# Refining a minibinder against an Enterococcus protein

The target is a glyoxalase/fosfomycin resistance/dioxygenase domain-containing protein from Enterococcus.

Target sequence: MYQQLTANLMVDSIEETLVFYQEKLSFSLVASVPNDEGYLQFAIVEKDGLHLMFQERRNLIKEYPMLETSATKPGITLFIKVTDFDQLYQSLKSNVTLAADLHETFYGTKEFAILDNSGYVLTFAES

Starting binder: QLSEKEKEELVEDLAKLIKENFPDVKTSKEAQAILKNEEQLRKFAEELIETAISDGLKDPKSIYIRAFKRFAEYLFSSEDEKKKQ

Predicted structure:
Amino acid sequence: MYQQLTANLMVDSIEETLVFYQEKLSFSLVASVPNDEGYLQFAIVEKDGLHLMFQERRNLIKEYPMLETSATKPGITLFIKVTDFDQLYQSLKSNVTLAADLHETFYGTKEFAILDNSGYVLTFAES
Amino acid sequence: QLSEKEKEELVEDLAKLIKENFPDVKTSKEAQAILKNEEQLRKFAEELIETAISDGLKDPKSIYIRAFKRFAEYLFSSEDEKKKQ
């Protein structure tokens, strides 16, 4: 029985990613791991009990060499169901890049999608 | 390949980092007891490091991050079990 799933996203800059997720999406920093030069290699953020992890590209490739790439290229999207959907849309629509503007699905729910600082697509859907 | 001294330093650094990052985390009583007891935390960190090495990781930075991630997952899983009770 599967019990929990947590995404670990490859990013070029943990610091820039934390700025985006904290300032635009109201995530809180849970933990971070610096390298010897003081730059962050890994971080965990949380909002409403949901966790996301970010790992700096070069460090992640050393852990999983099969992920080798010369640059971060987002290969997943995230689908996030939310309450207070209209409030979230109004707060974000002018402050982030939209990947898809507000629309209604054929089954009657509202959605929109944004791009984060690394180009990951986050779709927010009405619960 | 890590020498025994390098492994001991990595274990000590990991235990310190865990303590610094999770001082007030909501988790199970068992996990909280580990976080508050330096000897238990050190032993847990040592097991995490040894597990990462046995998984085949050789780079110290990768071993460190793998071990830290496993501890965070342990804390989050222990929180979920607490909520089920």

All structures and binding outcomes here are computed predictions, not laboratory measurements.

## 1. N21L + K61H

The binder's Asn21, in helix 1, rests on target Ala31 and hydrogen-bonds to the Ser32 backbone. Its Lys61, in helix 4, forms a salt bridge with target Asp36. Does the N21L + K61H candidate hold onto the target as well as the starting baseline?

Result: No, it is predicted to hold less well, and is dropped. Leu21 keeps the Ala31 contact but cannot make the hydrogen bond, while His61 trades the salt bridge for packing on target Asn35 and Gln41. Either polar loss could be responsible.

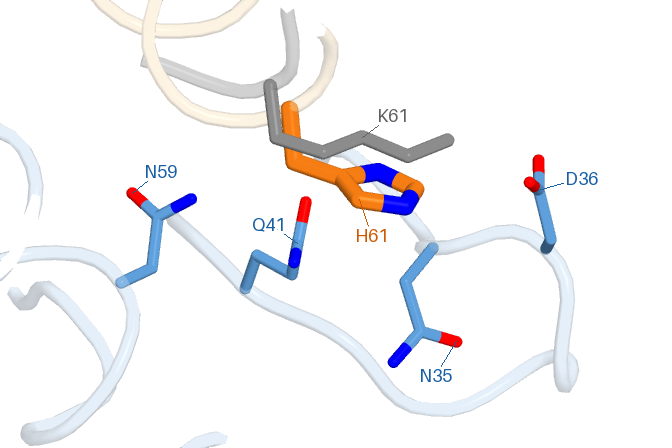
K61H beside target Asn35, Asp36 and Gln41, with the old side chain gray, the new one orange and target residues blue. Dashes in these pictures mark polar contacts in a single prediction; the text counts only contacts that most of the models share.

## 2. K69R + E73R

In helix 4, binder Lys69 lies against target Phe42, hydrogen-bonds to Gln55 and pairs with Glu63. Binder Glu73 grazes target Met53. Does K69R + E73R improve binding?

Result: No, the predicted effect is roughly neutral, so the baseline stays. Arg69 preserves lysine's interactions and adds target Met53, while Arg73 only brushes target Gln4 and Thr6. Retaining the positive charge at 69 probably keeps that site working.

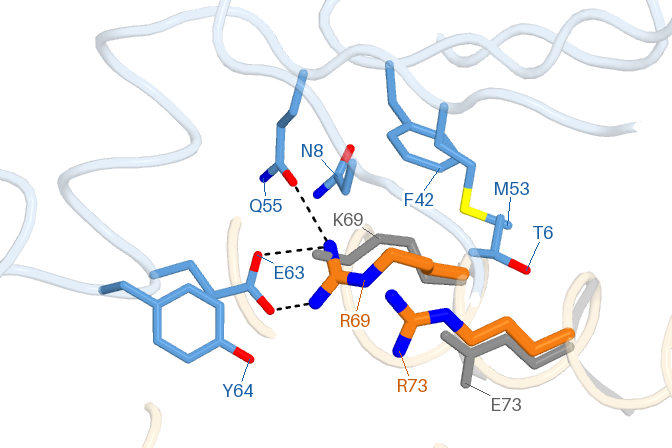
K69R + E73R with target Thr6, Phe42, Met53, Gln55 and Glu63.

## 3. R66Q + D80P

Binder Arg66 packs against target Glu63 and forms a salt bridge with it. Further along helix 4, Asp80 skims target Gln4. With R66Q + D80P, would the complex be more or less stable?

Result: Much less stable, by prediction, and the pair is discarded. The binder can no longer be placed reliably. Glutamine lacks the charge for the salt bridge and proline tends to disrupt helices, so either could contribute.

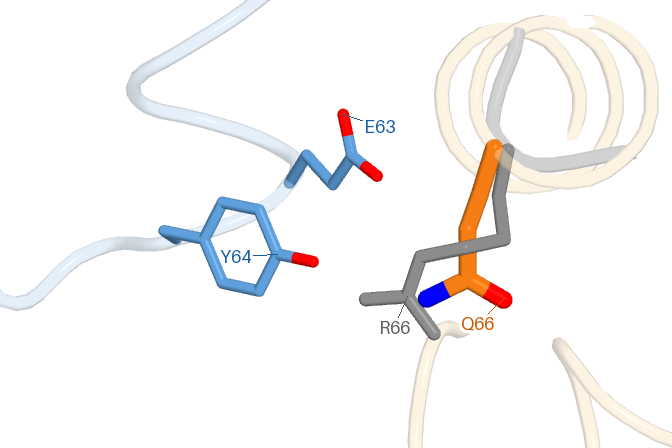
R66Q near target Glu63 and Tyr64.

## 4. S77E

Binder Ser77, in helix 4, makes only glancing contact with target Gln4. Should S77E go into affinity maturation?

Result: Optional; predicted binding seems unaffected, and the baseline keeps serine. Glu77 just reaches target Gln3 and Gln4, probably too lightly to matter.

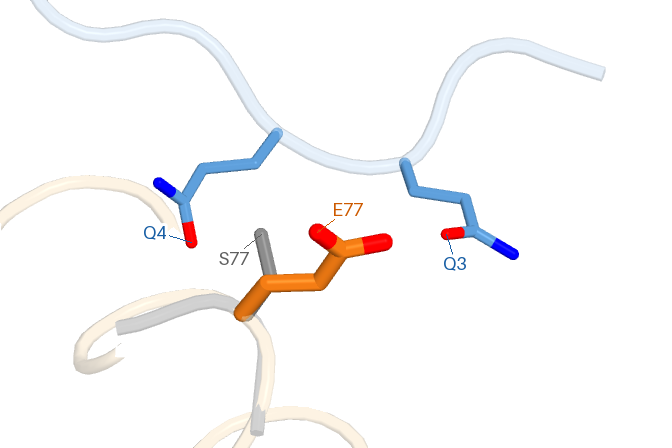
S77E near target Gln3 and Gln4.

## 5. L17Y + R66K

Binder Leu17, in helix 1, sits against target Val33, and binder Arg66 pairs with target Glu63. Does the L17Y + R66K candidate hold on as well as the baseline?

Result: No, its predicted hold is weaker, and it is set aside. Its position on the target is uncertain, so contacts cannot explain the loss. Tyrosine may be too bulky, or lysine may not reproduce arginine's reach and geometry despite sharing its charge.

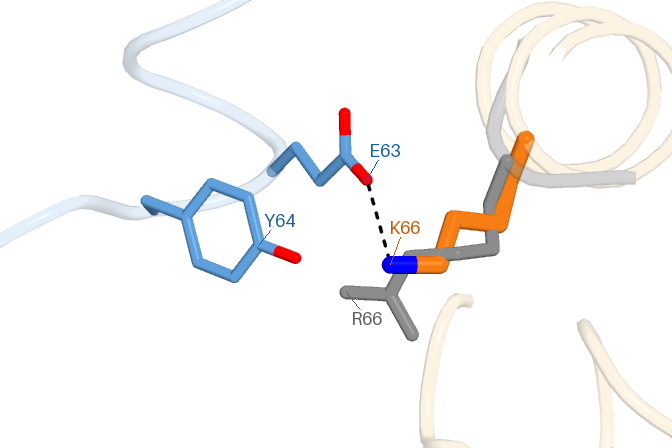
R66K near target Glu63 and Tyr64.

## 6. I65V

Binder Ile65, in helix 4, packs against target Val33 and Phe42. Does I65V improve binding?

Result: Yes, binding is predicted to improve, and this becomes the baseline. Val65 leaves Val33, keeps Phe42 and gains target Gln41, Gln55 and Asn59. Binder Asp59 now forms a salt bridge with target Lys62, and the binder's Lys61 backbone hydrogen-bonds to target Asn59. Removing a methyl group may let the helix settle more snugly.

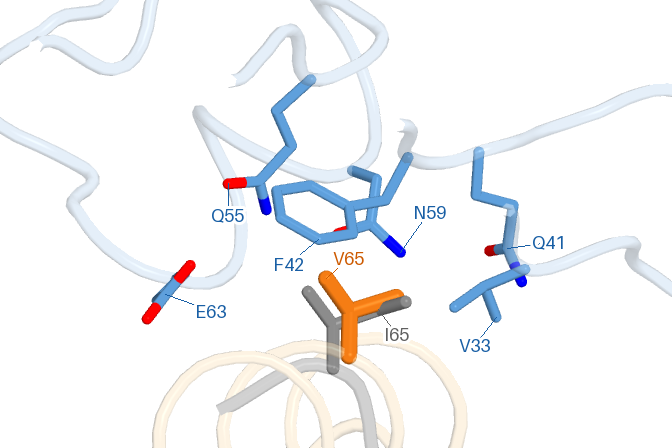
I65V among target Val33, Gln41, Phe42, Gln55 and Asn59.

## 7. F76N + Q85T

Binder Phe76, in helix 4, covers target Val30, Ile44 and His51. Gln85, at the binder's end, has no lasting target contact. Would F76N + Q85T make the complex more or less stable?

Result: Far less stable in the model, so neither change is kept. Neither new residue engages the target, and binder Val65 loses target Gln41 and Gln55. The likely cause is that small, polar asparagine leaves a largely hydrophobic patch uncovered.

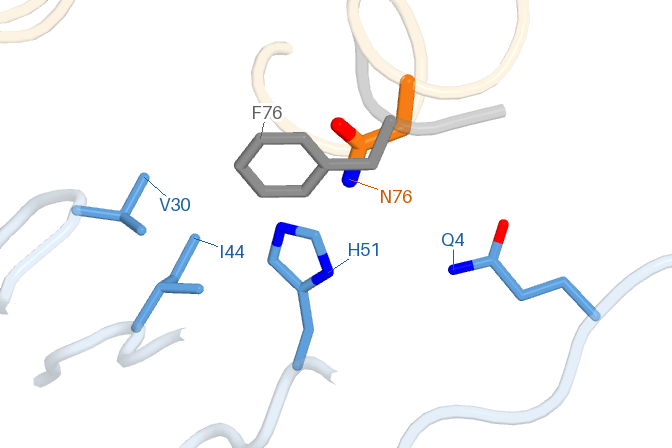
F76N beside target Val30, Ile44 and His51.

## 8. K69R + S77R

Binder Lys69 engages target Phe42, Gln55 and Glu63, while binder Ser77 just reaches target Gln4. Should K69R + S77R go into affinity maturation?

Result: No; the pair is predicted to undermine binding. Arg69 again keeps lysine's partners and adds target Met53, and Arg77 only grazes Gln4. These contacts do not explain the decline. Since K69R appeared in a neutral candidate, Arg77 or the combination may be responsible.

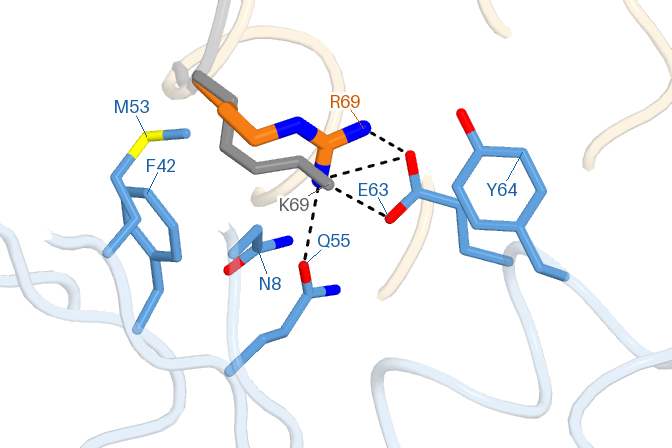
K69R among target Phe42, Met53, Gln55 and Glu63.

## 9. V25K + K61Q

Binder Val25 sits in a loop without a stable target contact. Binder Lys61 pairs with target Asp36, and its backbone bonds to target Asn59. Does the V25K + K61Q candidate hold on as well as the baseline?

Result: Yes, and even better by prediction; both changes join the baseline. Gln61 gives up the salt bridge, keeps the backbone bond, and both packs against and hydrogen-bonds to target Gln41. Lys25 brushes target Val30. The amide pairing is a plausible source of the gain, though neither change is tested alone. The salt bridge appears dispensable.

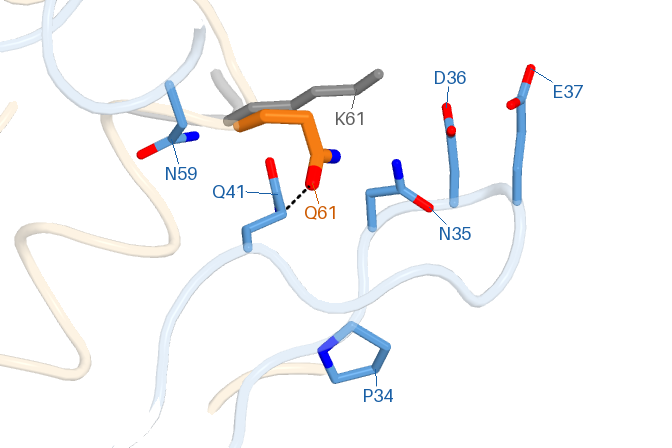
K61Q with target Asp36, Gln41 and Asn59.

## 10. L57F + V65I

Binder Leu57, in a loop, leans on target Glu63. Binder Val65 nestles among target Gln41, Phe42, Gln55 and Asn59. Does L57F + V65I improve binding?

Result: No, it makes predicted binding much worse, and the baseline stands. Phe57 still meets Glu63, but Ile65 regains target Val33 at the expense of Gln55 and Asn59. Binder Gln61 also loses target Gln41. This fits the earlier preference for valine at 65, although Phe57 may add to the damage.

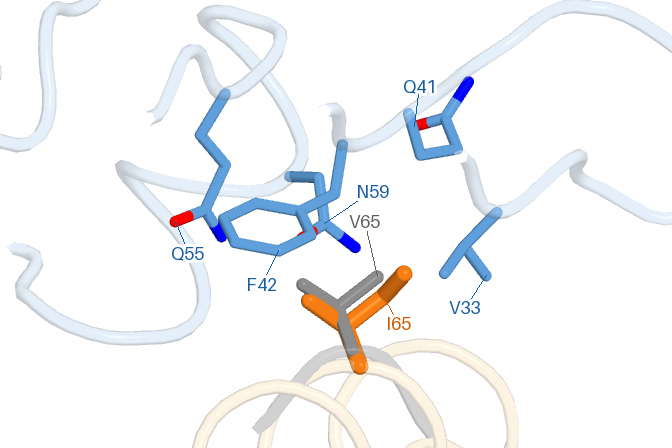
V65I among target Val33, Gln41, Phe42, Gln55 and Asn59.

## 11. S62V + F76I

In the current baseline, binder Ser62 in helix 4 touches target Lys62, and binder Phe76 covers target Val30, Ile44 and His51. Would S62V + F76I make the complex more or less stable?

Result: More stable, as modelled, and both changes are carried forward. Val62 packs against target Lys62 and Glu63, perhaps favoring the nonpolar stems of those side chains. Ile76 retains Ile44 and His51, while binder Phe22 regains contact with Val30. Position 76 apparently needs no aromatic ring, but the credit cannot be divided between the changes.

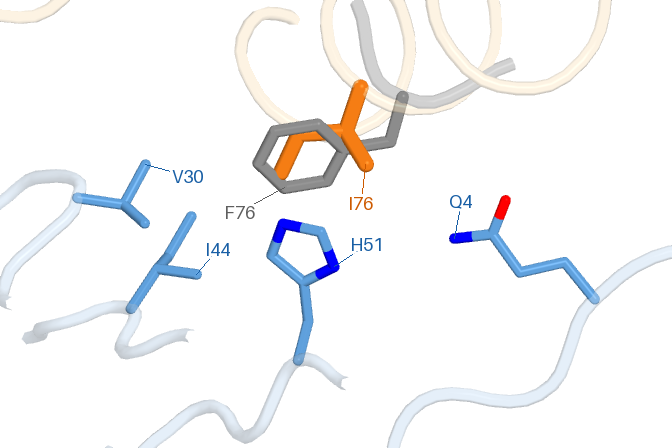
F76I beside target Val30, Ile44 and His51.

## 12. K82A

Binder Lys82, late in helix 4, has no persistent contact with the target. Should K82A go into affinity maturation?

Result: Optional; predicted binding is about the same, and lysine stays. Ala82 is equally uninvolved. Binder Phe22 and Ile76 slip off target Val30 and Ile44, respectively, without evident cost.

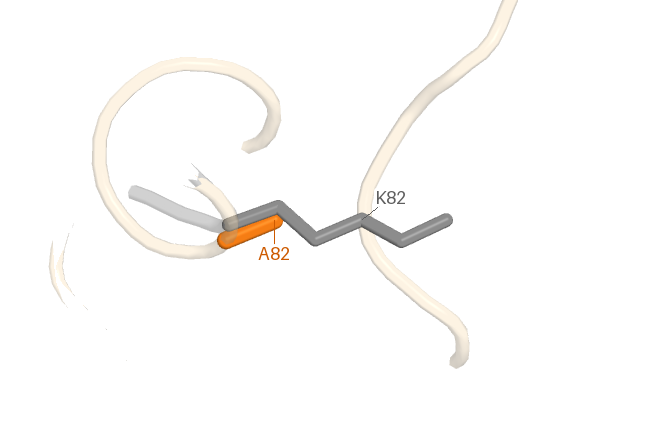
K82A, with no target residue close enough to draw.

## 13. F22M + L57G

Both residues sit in binder loops, Phe22 against target Val30 and Ala31, and Leu57 against target Glu63. Does the F22M + L57G candidate hold on as well as the baseline?

Result: No, it is expected to hold far less well, and is dropped. Neither Met22 nor Gly57 stays in touch with the target. New contacts elsewhere, including a hydrogen bond from binder Glu79 to target His51, do not compensate. Lost packing at either loop, or glycine's flexibility, could explain the decline.

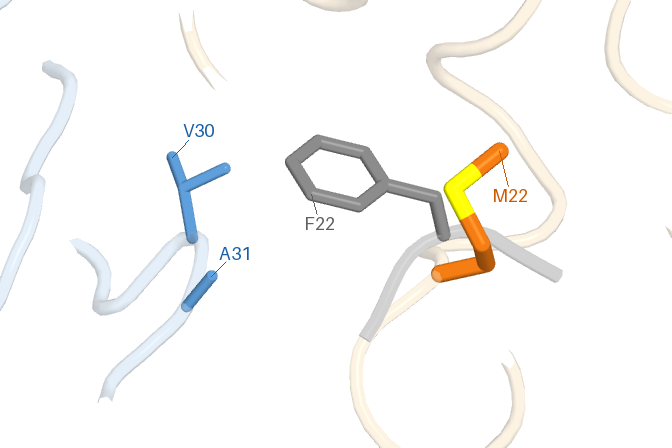
F22M near target Val30 and Ala31.

## 14. V62Q

Binder Val62 lies against target Lys62 and Glu63. Does V62Q improve binding?

Result: No, predicted binding is much worse, so valine remains. The model finds no dependable arrangement for the complex. Since both serine and valine are accommodated here, glutamine may simply be too long.

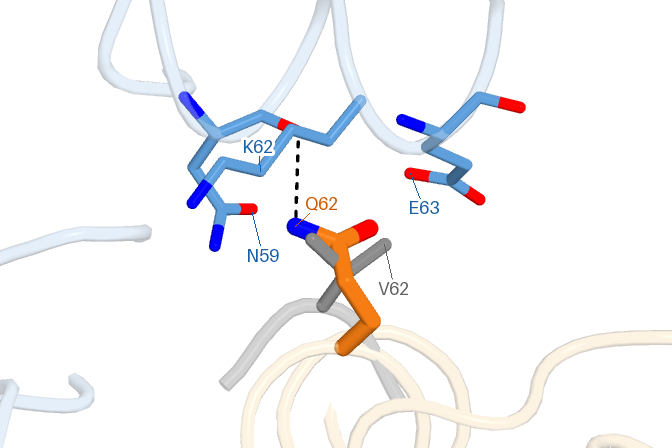
V62Q near target Asn59, Lys62 and Glu63.

## 15. K83Q

Binder Lys83, near the end of helix 4, does not steadily touch the target. Would K83Q make the complex more or less stable?

Result: About equally stable in the prediction, leaving the baseline unchanged. Gln83 also stays clear, which probably explains why removing the charge matters little.

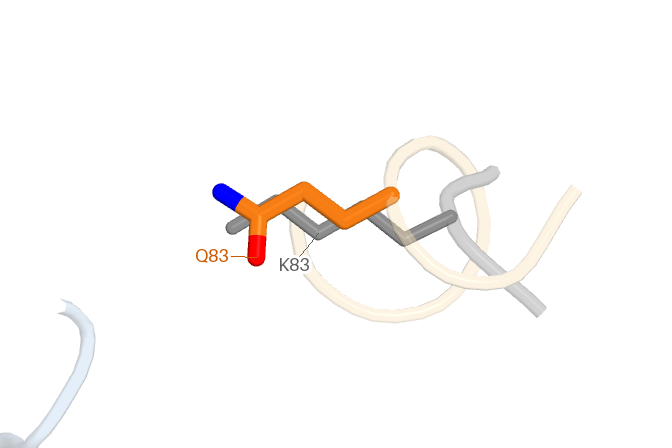
K83Q, with no target residue near enough to show.

## 16. K69M + A72K

Binder Lys69 bonds with target Gln55 and Glu63 while resting on Phe42. One helical turn away, binder Ala72 grazes target Ile44. Should K69M + A72K go into affinity maturation?

Result: No; the pair is predicted to undermine binding severely. Met69 keeps Phe42 but loses the hydrogen bond and salt bridge. Lys72 presses on Ile44, which binder Ile76 no longer reaches. Both the lost polar bonds and a charge beside a hydrophobic residue are plausible causes.

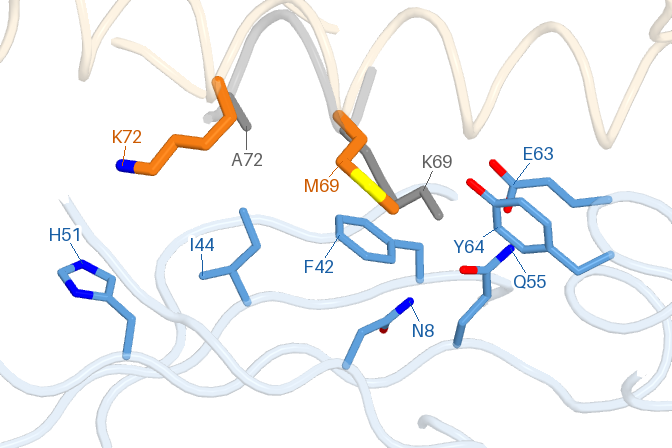
K69M + A72K with target Phe42, Ile44, Gln55 and Glu63.

## 17. L75V

Binder Leu75, in helix 4, makes no regular target contact. Does the L75V candidate hold on as well as the baseline?

Result: Yes, just as well by prediction, though it is not adopted. Val75 likewise stays off the target, which likely accounts for the tolerance.

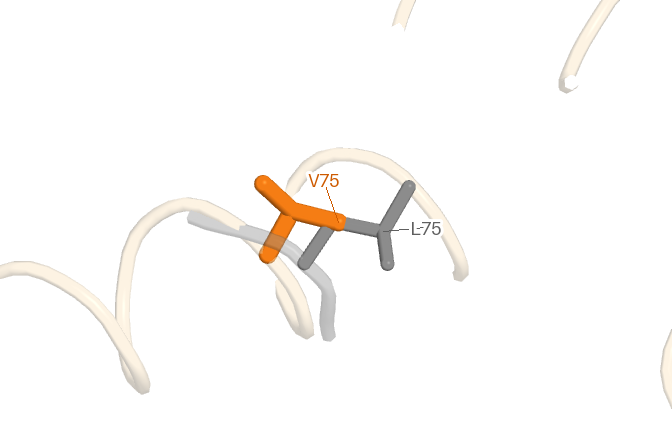
L75V, with no target residue within drawing range.

## 18. Y64L

The binder's Tyr64, in helix 4, rests on target Val33. Does Y64L improve binding?

Result: No, it is roughly neutral in the model, and tyrosine stays. Leu64 keeps the Val33 contact, suggesting that nonpolar packing matters more here than the ring or hydroxyl.

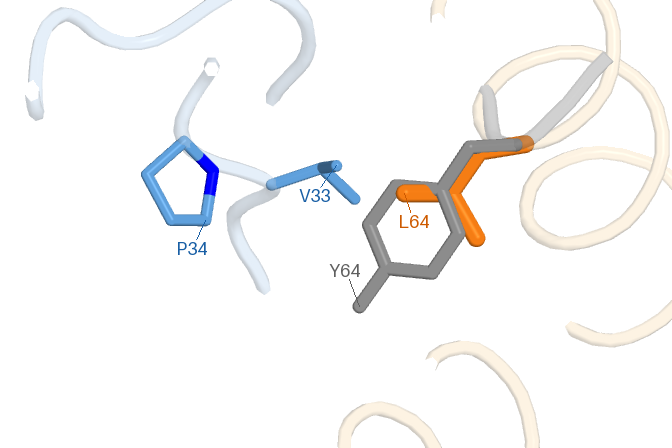
Y64L beside target Val33 and Pro34.

## The final design

The best design is candidate 11, carrying V25K + K61Q + S62V + I65V + F76I. It is predicted to bind far better than the starting binder, with a confidently modelled interface.

Final binder: QLSEKEKEELVEDLAKLIKENFPDKKTSKEAQAILKNEEQLRKFAEELIETAISDGLKDPQVIYVRAFKRFAEYLISSEDEKKKQ

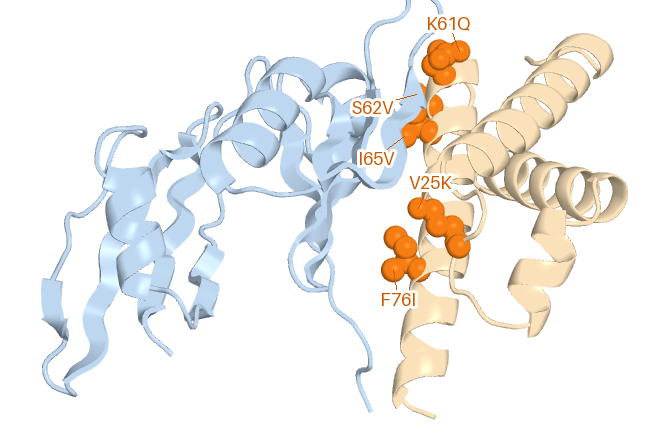
The final complex, target pale blue and binder pale orange, with side chains that differ from the start as orange spheres.

## What this target wants

The predictions favor hydrophobic cover over the target's strands. Binder Leu17, Phe22, Tyr64 and Phe68 cover the stretch from target Val30 to Pro34, with leucine also acceptable at 64. Binder position 76 suits isoleucine or phenylalanine against target Ile44 and His51. Compact valines are favored at binder 65, beside target Phe42, and at 62, against target Lys62 and Glu63.

Polar partners complete the modelled interface. Binder Arg66 and Lys69 pair with target Glu63, which binder Leu57 also packs against, and Lys69 bonds to target Gln55. Binder Asp59 pairs with target Lys62. Binder Gln61 hydrogen-bonds to target Asp36 and Gln41, and binder Asn21 to the target's Ser32 backbone.

The predictions argue against a long side chain at binder 62 or isoleucine at 65. Evidence from paired changes also discourages a small polar residue at 76, loss of positive charge at 66 or 69, and stripping the loop contacts at 22 and 57. The single changes at 75, 77, 82 and 83 offer little predicted gain or loss.